# A nanobody against a YgjP-like metallopeptidase, edit by edit

The starting design is a nanobody that rests all three of its binding loops on a largely helical face of its target, a YgjP-like metallopeptidase domain-containing protein from Alphaproteobacteria. Every structure and outcome here is predicted by a model rather than measured, so real binding may differ.

Target sequence: MSAAAEFEIVRHPTARRIRLTLDPASGRARLIVPKRAALKSAVAWAQGKAEWIAEQRARLPQPRPFAPGLVLTVADTVLTIDWQPGSRRRVEAVGETLSLSGPIETLPRRVETWLKRQALELLTEETAYYAARAGVTVARVATGDPRGRWGSCAHDGAIRYSWRLILAPGFVRRATVAHEVAHRVHMNHAPAFHALVAQLYGEDPTPARAWLREHGAALHWVGRSS

Starting nanobody: EVQLVESGGGLVQPGGSLRLSCAASGFFFGVKAMSWVRQAPGKGLEWVATIFGNGSIIDYVDSVKGRFTISRDNAKKSLYLQMNSLRAEDTAVYYCAKMSFPRGEIDSRGQGTLVTVSS

Predicted structure:
Amino acid sequence: MSAAAEFEIVRHPTARRIRLTLDPASGRARLIVPKRAALKSAVAWAQGKAEWIAEQRARLPQPRPFAPGLVLTVADTVLTIDWQPGSRRRVEAVGETLSLSGPIETLPRRVETWLKRQALELLTEETAYYAARAGVTVARVATGDPRGRWGSCAHDGAIRYSWRLILAPGFVRRATVAHEVAHRVHMNHAPAFHALVAQLYGEDPTPARAWLREHGAALHWVGRSS
Amino acid sequence: EVQLVESGGGLVQPGGSLRLSCAASGFFFGVKAMSWVRQAPGKGLEWVATIFGNGSIIDYVDSVKGRFTISRDNAKKSLYLQMNSLRAEDTAVYYCAKMSFPRGEIDSRGQGTLVTVSS
């Protein structure tokens, strides 16, 4: 009996049937319930699916916690985490290593903070480049860790990216940046939007979307223990 | 501390070629947009070319397109400018520059390397 199965319950206004899904980026199960369906019945049905949930989770990418010896690709540069004991030293890329020292329990937070800072700097520069090419302004650039998107553009011109884009190949990152900048001109995904993306990016963005479809979930597991 | 050291300048006849190099240190080179800028005698700074990140975004001033090629080697923390079909108007001190965005201002530059194109 799997009464302890944990999932997020979502009443969906247009869903026609009860569905159970697994988010590959988070590993969290979601129970989608039609607006008028009996919630108790939906939960009971989902609780009977613990084996299916376990099977789907077993297929998720392996966690890659930040630890000494972890190999990262940062802005297409391969870096190996090189931690040393002793007095705290700032995180720094030196040759092919990401070097730091100090209490080992601080390593995950310090590496993540360094990665987020590099990501913000890089994405800000690339956004400025594409914005100039598109003849638009961008109100601000920020990073976060959204589970369902790699980037977003608000109506006010604020653009937000997943910091994890710095771990993706440059052609993927650039296509994502061009996509979000194109939203400063077209807020929908009509043909004119896609034409602008291709013009800004300078080539067909389909390979970048395919890469994210195949490999994107694995990026969410970098820096996670479980 | 950011350090940028240019090399490879010299005297060359029109139509000739030179390859400039820049060694960088003191920052994570792989995430920074890098540029070549030049200053002809008695003139202000002129932007020549910019290369972003891992080298996949590149832009040039119109007067050098097709003749100059900017490149980078992030593992060696090096920036390059291959200059072909040189003209007298290309005579200048060339600087390797780390750029500051969003305005594209020079954050740091080296001491420069002189390129003289003369018959």
């Amino acid at each position: 009996m799997s009464a302890a199965a944990e999932f997020e319950i979502v009443r969906h206004p247009t869903a026609r049937r009860i569905r159970l899904t697994l988010d590959p980026a988070s590993g969290r199960a979601r129970l989608i319930v039609p607006k008028r369906a009996a919630l108790k019945s939906a939960v009971a049905w989902a609780q009977g699916k613990a084996e299916w949930i376990a099977e789907q989770r077993a297929r998720l990418p392996q966690p890659r916690p930040f630890a000494p010896g972890l190999v990262l690709t940062v802005a297409d540069t391969v870096l190996t985490i090189d931690w040393q004991p002793g007095s705290r030293r700032r995180v720094e890329a030196v040759g092919e290593t990401l070097s730091l020292s100090g209490p080992i329990e601080t390593l995950p937070r310090r590496v993540e903070t360094w990665l987020k800072r590099q990501a913000l700097e890089l994405l800000t520069e690339e956004t400025a480049y594409y914005a100039a090419r598109a003849g638009v302004t961008v109100a601000r650039v920020a990073t976060g860790d959204p589970r369902g998107r790699w980037g977003s553009c608000a109506h006010d011109g604020a653009i937000r990216y997943s910091w994890r884009l710095i771990l993706a190949p440059g052609f993927v990152r650039r296509a994502t940046v061009a996509h979000e900048v194109a939203h400063r001109v077209h807020m929908n995904h009509a043909p004119a939007f896609h034409a602008l993306v291709a013009q800004l990016y300078g080539e067909d963005p389909t390979p970048a979307r395919a890469w994210l479809r195949e490999h994107g979930a694995a990026l969410h597991w970098v820096g996670r223990s479980s | 501390e950011v350090q940028l050291v240019e090399s490879g300048g010299g005297l060359v006849q029109p139509g000739g070629s030179l390859r400039l190099s820049c060694a960088a240190s003191g920052f994570f080179f792989g995430v920074k947009a890098m540029s070549w800028v030049r200053q002809a005698p008695g003139k202000g700074l002129e932007w020549v070319a910019t290369i972003f990140g891992n080298g996949s975004i590149i832009d040039y001033v119109d007067s050098v397109k097709g003749r100059f090629t900017i490149s980078r080697d992030n593992a060696k923390k090096s920036l390059y400018l291959q200059m072909n079909s040189l003209r007298a108007e290309d005579t200048a001190v060339y600087y390797c520059a780390k750029m500051s965005f969003p305005r594209g201002e020079i954050d740091s530059r080296g001491q420069g390397t002189l390129v003289t194109v003369s018959s």

Residues are numbered sequentially along each chain, not by an antibody scheme. In the nanobody's CDR1 loop, Phe28 sits in a mostly hydrophobic pocket formed by target Val74, Thr77, Leu79, Ala93, Trp114 and Gln118. In the same loop, Lys32 makes salt bridges with target Glu121 and Glu125, and the backbone of Ala33 hydrogen-bonds to Glu125.

In CDR2, Phe52 lies against target Glu125 and Tyr129, and Ile57 against target Tyr129, Tyr130 and Arg174. Binder Asn54 and Ser56 hydrogen-bond to target Asp76 and Arg174, respectively. From CDR3, Phe101 leans on target Glu125.

Each mutant is compared with the parent sequence, meaning the best design up to that point.

## CDR2 and the lysine of CDR1

The first mutant carries Phe52→Met, and the modelled interface deteriorates. The parent's ring rests on target Glu125 and Tyr129, whereas with methionine the nanobody cannot be placed reliably. A flexible chain may be a poor substitute for a flat ring beside a tyrosine.

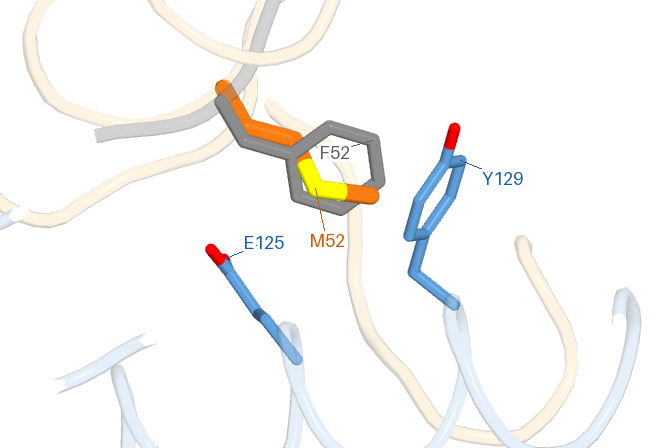
Phe52→Met beside target Glu125 and Tyr129, with the old side chain in gray, the new one in orange and target residues in blue. Each close-up shows one of several predicted models, with close polar atoms joined by dashes; only those that persist from model to model count as bonds in the text.

With Lys32→Arg + Ser56→Thr, the modelled interface deteriorates. The original lysine pairs with target Glu121 and Glu125, and the serine bonds to target Arg174. Both edits are conservative, yet the mutant has no dependable pose, and neither can be blamed separately.

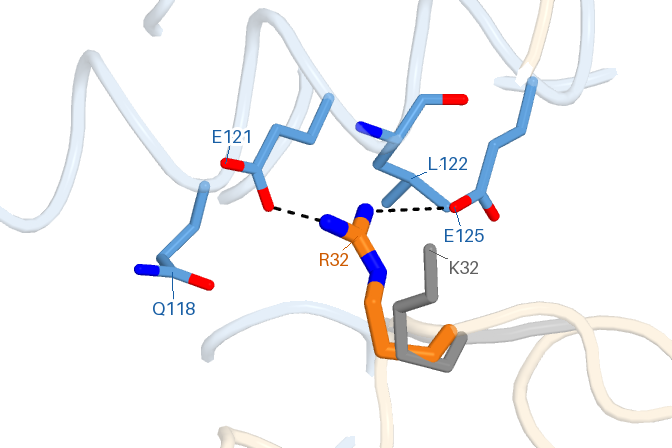
Lys32→Arg with target Gln118, Glu121, Leu122 and Glu125.

Asn54→Asp improves the modelled interface. The hydrogen bond to target Asp76 gives way to a salt bridge with target Arg174, and binder Phe52 gains contact with target Glu126. The new carboxylate lies close to the like charge of Asp76, but the attraction to arginine apparently outweighs that cost. This mutant becomes the parent sequence.

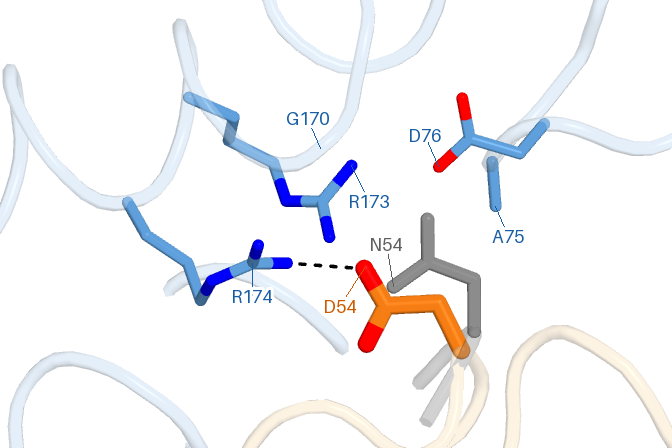
Asn54→Asp among target Ala75, Asp76, Gly170, Arg173 and Arg174.

Next comes Phe52→Lys, with which the modelled interface deteriorates sharply. Phenylalanine was covering target Glu125, Glu126 and Tyr129. Lysine might seem a natural partner for the glutamates, but no convincing arrangement emerges. Together with the methionine result, this suggests that the site favors ring packing over charge pairing.

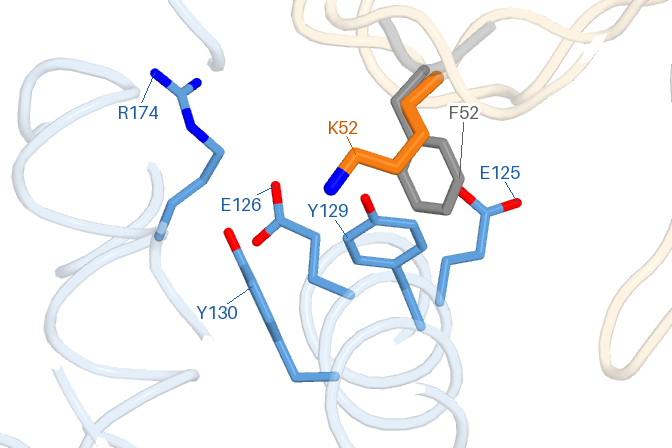
Phe52→Lys near target Glu125, Glu126, Tyr129, Tyr130 and Arg174.

## The Trp114 pocket and the Tyr129 patch

The modelled interface deteriorates with Phe28→Tyr. The new ring still meets target Val74, Leu79, Ala93 and Trp114, and relative to the parent it trades Thr77 for Gln118. The added hydroxyl may be awkward to bury among mostly nonpolar side chains.

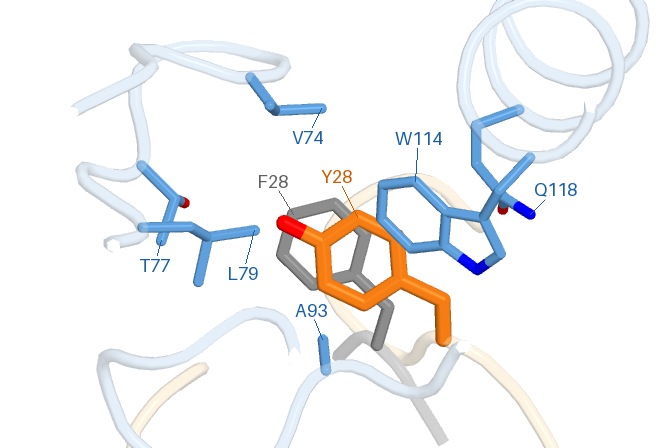
Phe28→Tyr amid target Val74, Thr77, Leu79, Ala93, Trp114 and Gln118.

Combining Phe28→Met + Ser56→Lys makes the modelled interface deteriorate greatly, and the nanobody's position becomes uncertain. One edit takes the ring out of the pocket, while the other replaces a hydrogen-bond partner of target Arg174 with a positive charge that could repel it. Either or both may be responsible.

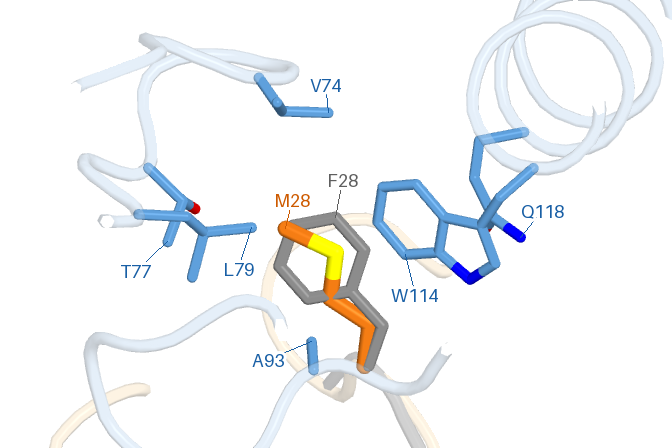
Phe28→Met in the pocket that includes target Val74, Leu79 and Trp114.

In the Ile57→Val mutant, the modelled interface deteriorates. Valine touches target Tyr129 and Arg174 just as isoleucine does, but its neighbors shift: binder Phe52 exchanges target Glu125 for Arg174, and binder Asp54 presses against target Asp76. The shorter side chain may let the loop settle less favorably, with like charges in contact.

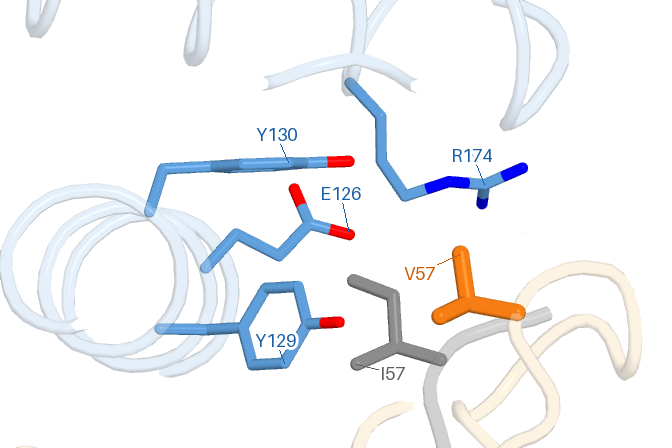
Ile57→Val next to target Glu126, Tyr129, Tyr130 and Arg174.

With Phe28→Lys, the modelled interface deteriorates severely. Phenylalanine was nestled among target Val74, Thr77, Leu79, Ala93 and Trp114, and the mutant finds no trustworthy pose. Burying a charge in this greasy pocket would probably mean shedding water with little in return.

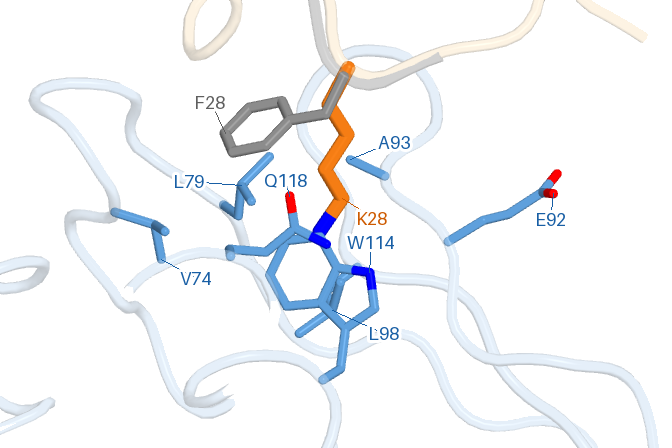
Phe28→Lys laid onto the parent's pose, with target Val74, Leu79, Glu92, Ala93 and Trp114.

## Around the target's Glu125

Pro102→Ala, in CDR3, improves the modelled interface greatly. Proline rests on target Thr124, whereas alanine makes a backbone hydrogen bond to target Glu125. Binder Ser100 and the backbone of Phe101 now bond to that glutamate too, and Phe101 moves its packing from Glu125 to target Tyr129.

Proline has no backbone NH to donate and restricts a loop's shape, so replacing it plausibly both supplies a donor and lets CDR3 curl around the carboxylate. Ala102 joins Asp54 in the parent sequence.

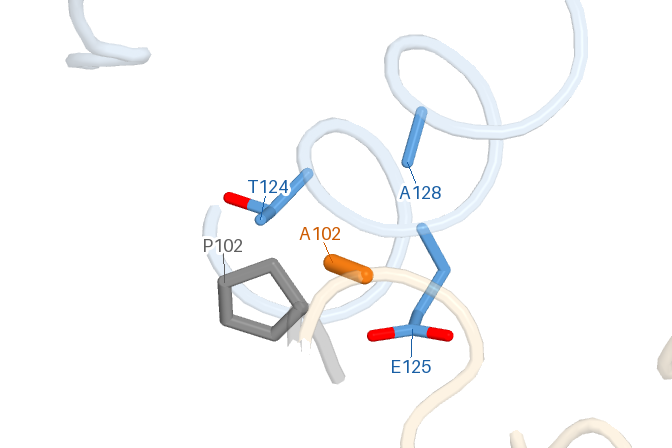
Pro102→Ala alongside target Thr124, Glu125 and Ala128.

The next mutant is Ser56→Thr + Phe101→Tyr, and its modelled interface improves. Thr56 stays against target Arg174, though without serine's hydrogen bond in this structure. Tyr101 keeps the backbone bond to target Glu125 and the packing against target Ala128 and Tyr129. These contacts do not explain the gain, and neither edit is tested alone. Both are carried forward.

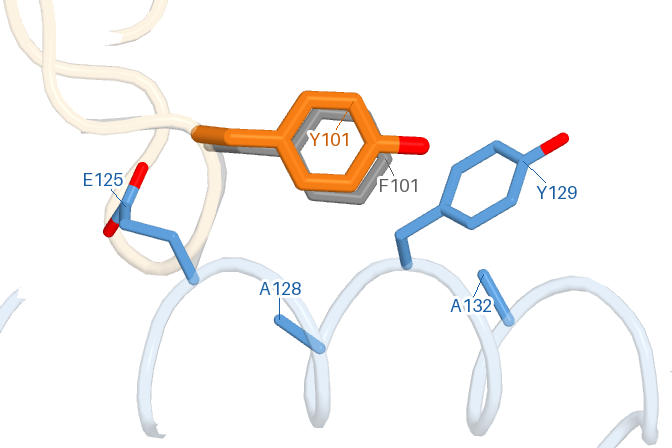
Phe101→Tyr with target Glu125, Ala128, Tyr129 and Ala132.

With Ala33→Val, the modelled interface improves. By this stage the alanine has no consistent contact with the target, while the larger valine reaches target Glu125. It probably fills spare room beside the glutamate that CDR3 holds. Binder Val31 loses its packing against target Ala75, but the edit is kept.

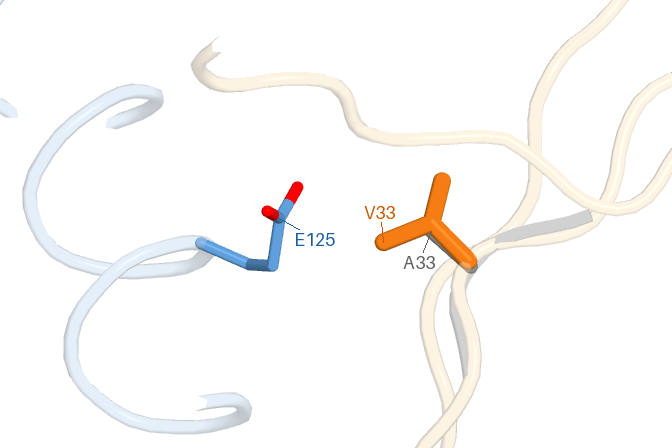
Ala33→Val beside target Glu125.

## CDR1 and the aspartate of CDR2

Phe28→Lys + Asp54→Ala causes the modelled interface to deteriorate sharply, leaving no reliable placement. The pair removes both the ring in the pocket and a carboxylate that by now bridges to target Arg173 as well as Arg174. Lys28 was very damaging alone in an earlier parent and could be enough here, so the cost of Ala54 is unknown.

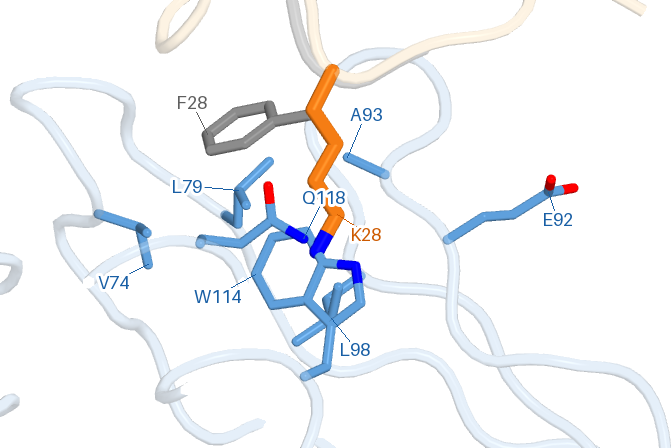
Phe28→Lys superimposed on the parent's pose, near target Val74, Leu79, Leu98, Trp114 and Gln118.

For Val31→Phe, the modelled interface deteriorates. Valine only grazes target Ala75, Gln118, Leu122 and Ile166, and the ring makes fuller contact with all but Ile166. However, binder Phe28 loses target Val74 and Gln118, and binder Asp54 loses its salt bridge to target Arg173. The extra bulk seems to gain local packing by displacing more valuable contacts.

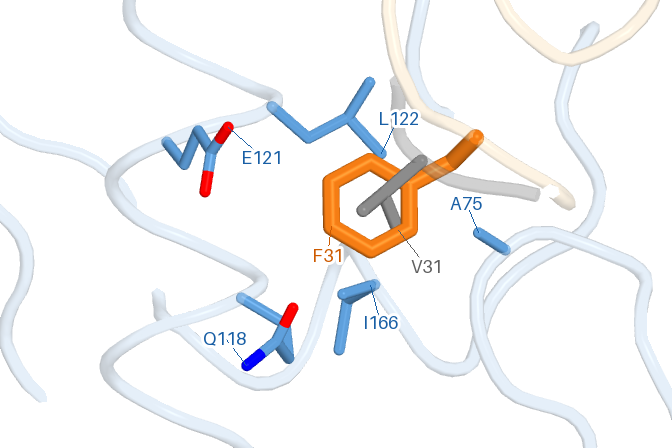
Val31→Phe among target Ala75, Gln118, Glu121, Leu122 and Ile166.

## Packing against the target's aromatic residues

Tyr101→Asp makes the modelled interface deteriorate drastically. Tyrosine lies on target Ala128 and Tyr129 while its backbone bonds to target Glu125, but with aspartate the prediction settles on no clear pose. Losing the ring and bringing a negative charge near Glu125 are both likely costs.

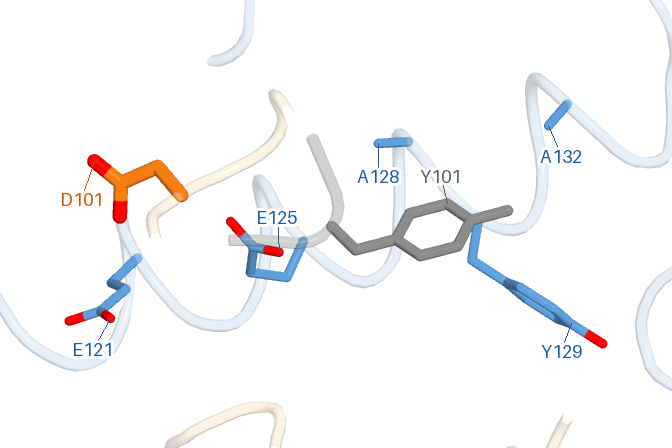
Tyr101→Asp laid onto the parent's pose, with target Glu121, Glu125, Ala128, Tyr129 and Ala132.

With Phe28→Leu, the modelled interface deteriorates. Leucine still contacts target Val74, Thr77, Leu79, Ala93 and Trp114, but no longer Ala75 or Gln118, and the salt bridge from binder Asp54 to target Arg173 disappears. Being hydrophobic appears insufficient here without the size and shape to fill the pocket.

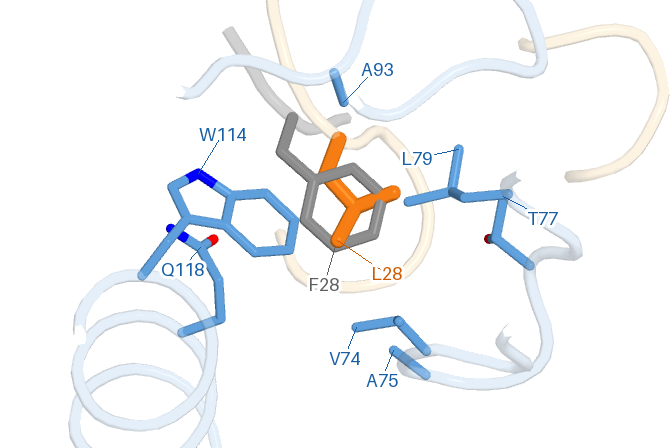
Phe28→Leu surrounded by target Val74, Ala75, Thr77, Leu79, Ala93, Trp114 and Gln118.

The Ile57→Thr edit leads the modelled interface to deteriorate. Isoleucine spans target Tyr129, Tyr130 and Arg174, of which threonine retains only Tyr129. Binder Thr56 loses the hydrogen bond it makes to Arg174 in the current parent. Binder Asp54 moves away from target Asp76 and against Arg174, but gives up its bridge to Arg173. As with valine, a smaller residue seems to support CDR2 less well.

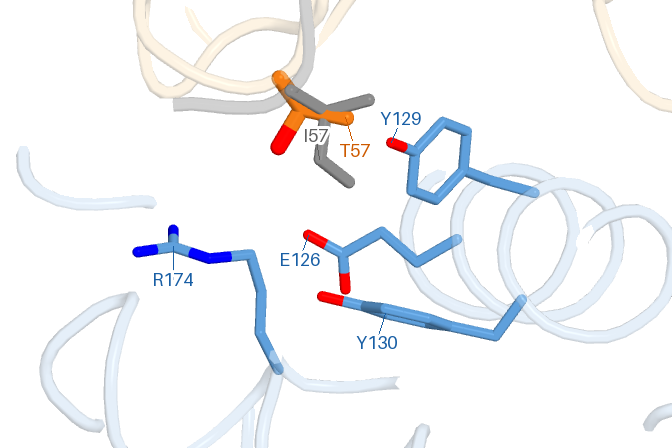
Ile57→Thr beside target Glu126, Tyr129, Tyr130 and Arg174.

## The interface as a whole

The best design carries Ala33→Val + Asn54→Asp + Ser56→Thr + Phe101→Tyr + Pro102→Ala. Its modelled interface is greatly improved over the starting one and is predicted with confidence.

Final nanobody: EVQLVESGGGLVQPGGSLRLSCAASGFFFGVKVMSWVRQAPGKGLEWVATIFGDGTIIDYVDSVKGRFTISRDNAKKSLYLQMNSLRAEDTAVYYCAKMSYARGEIDSRGQGTLVTVSS

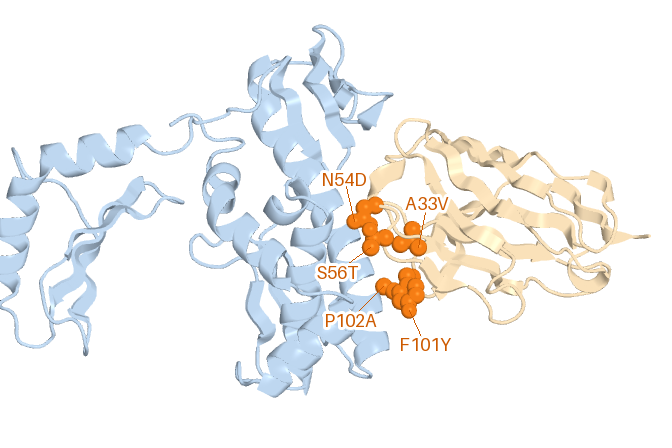
The final complex, with the target in pale blue, the binder in pale orange and side chains that differ from the start as orange spheres.

The predictions favor a binder that keeps its hydrophobic anchors. Phenylalanine at binder position 28 suits the target's Trp114 pocket better than tyrosine, leucine or lysine. Around target Tyr129, they favor phenylalanine at binder position 52, isoleucine at 57 and an aromatic ring at 101.

The favored polar contacts gather at two sites. Target Glu125 takes hydrogen bonds from binder Ser100 and the backbone at 101 and 102, with binder Val33 packed alongside and Lys32 paired with nearby target Glu121. Target Arg173 and Arg174 are matched by an aspartate at binder position 54, with a small hydroxyl-bearing residue at 56 also meeting Arg174.

The predictions argue against charged replacements for the binder's rings at 28, 52 and 101, proline at 102, a smaller side chain at 57 and a bulky ring at 31.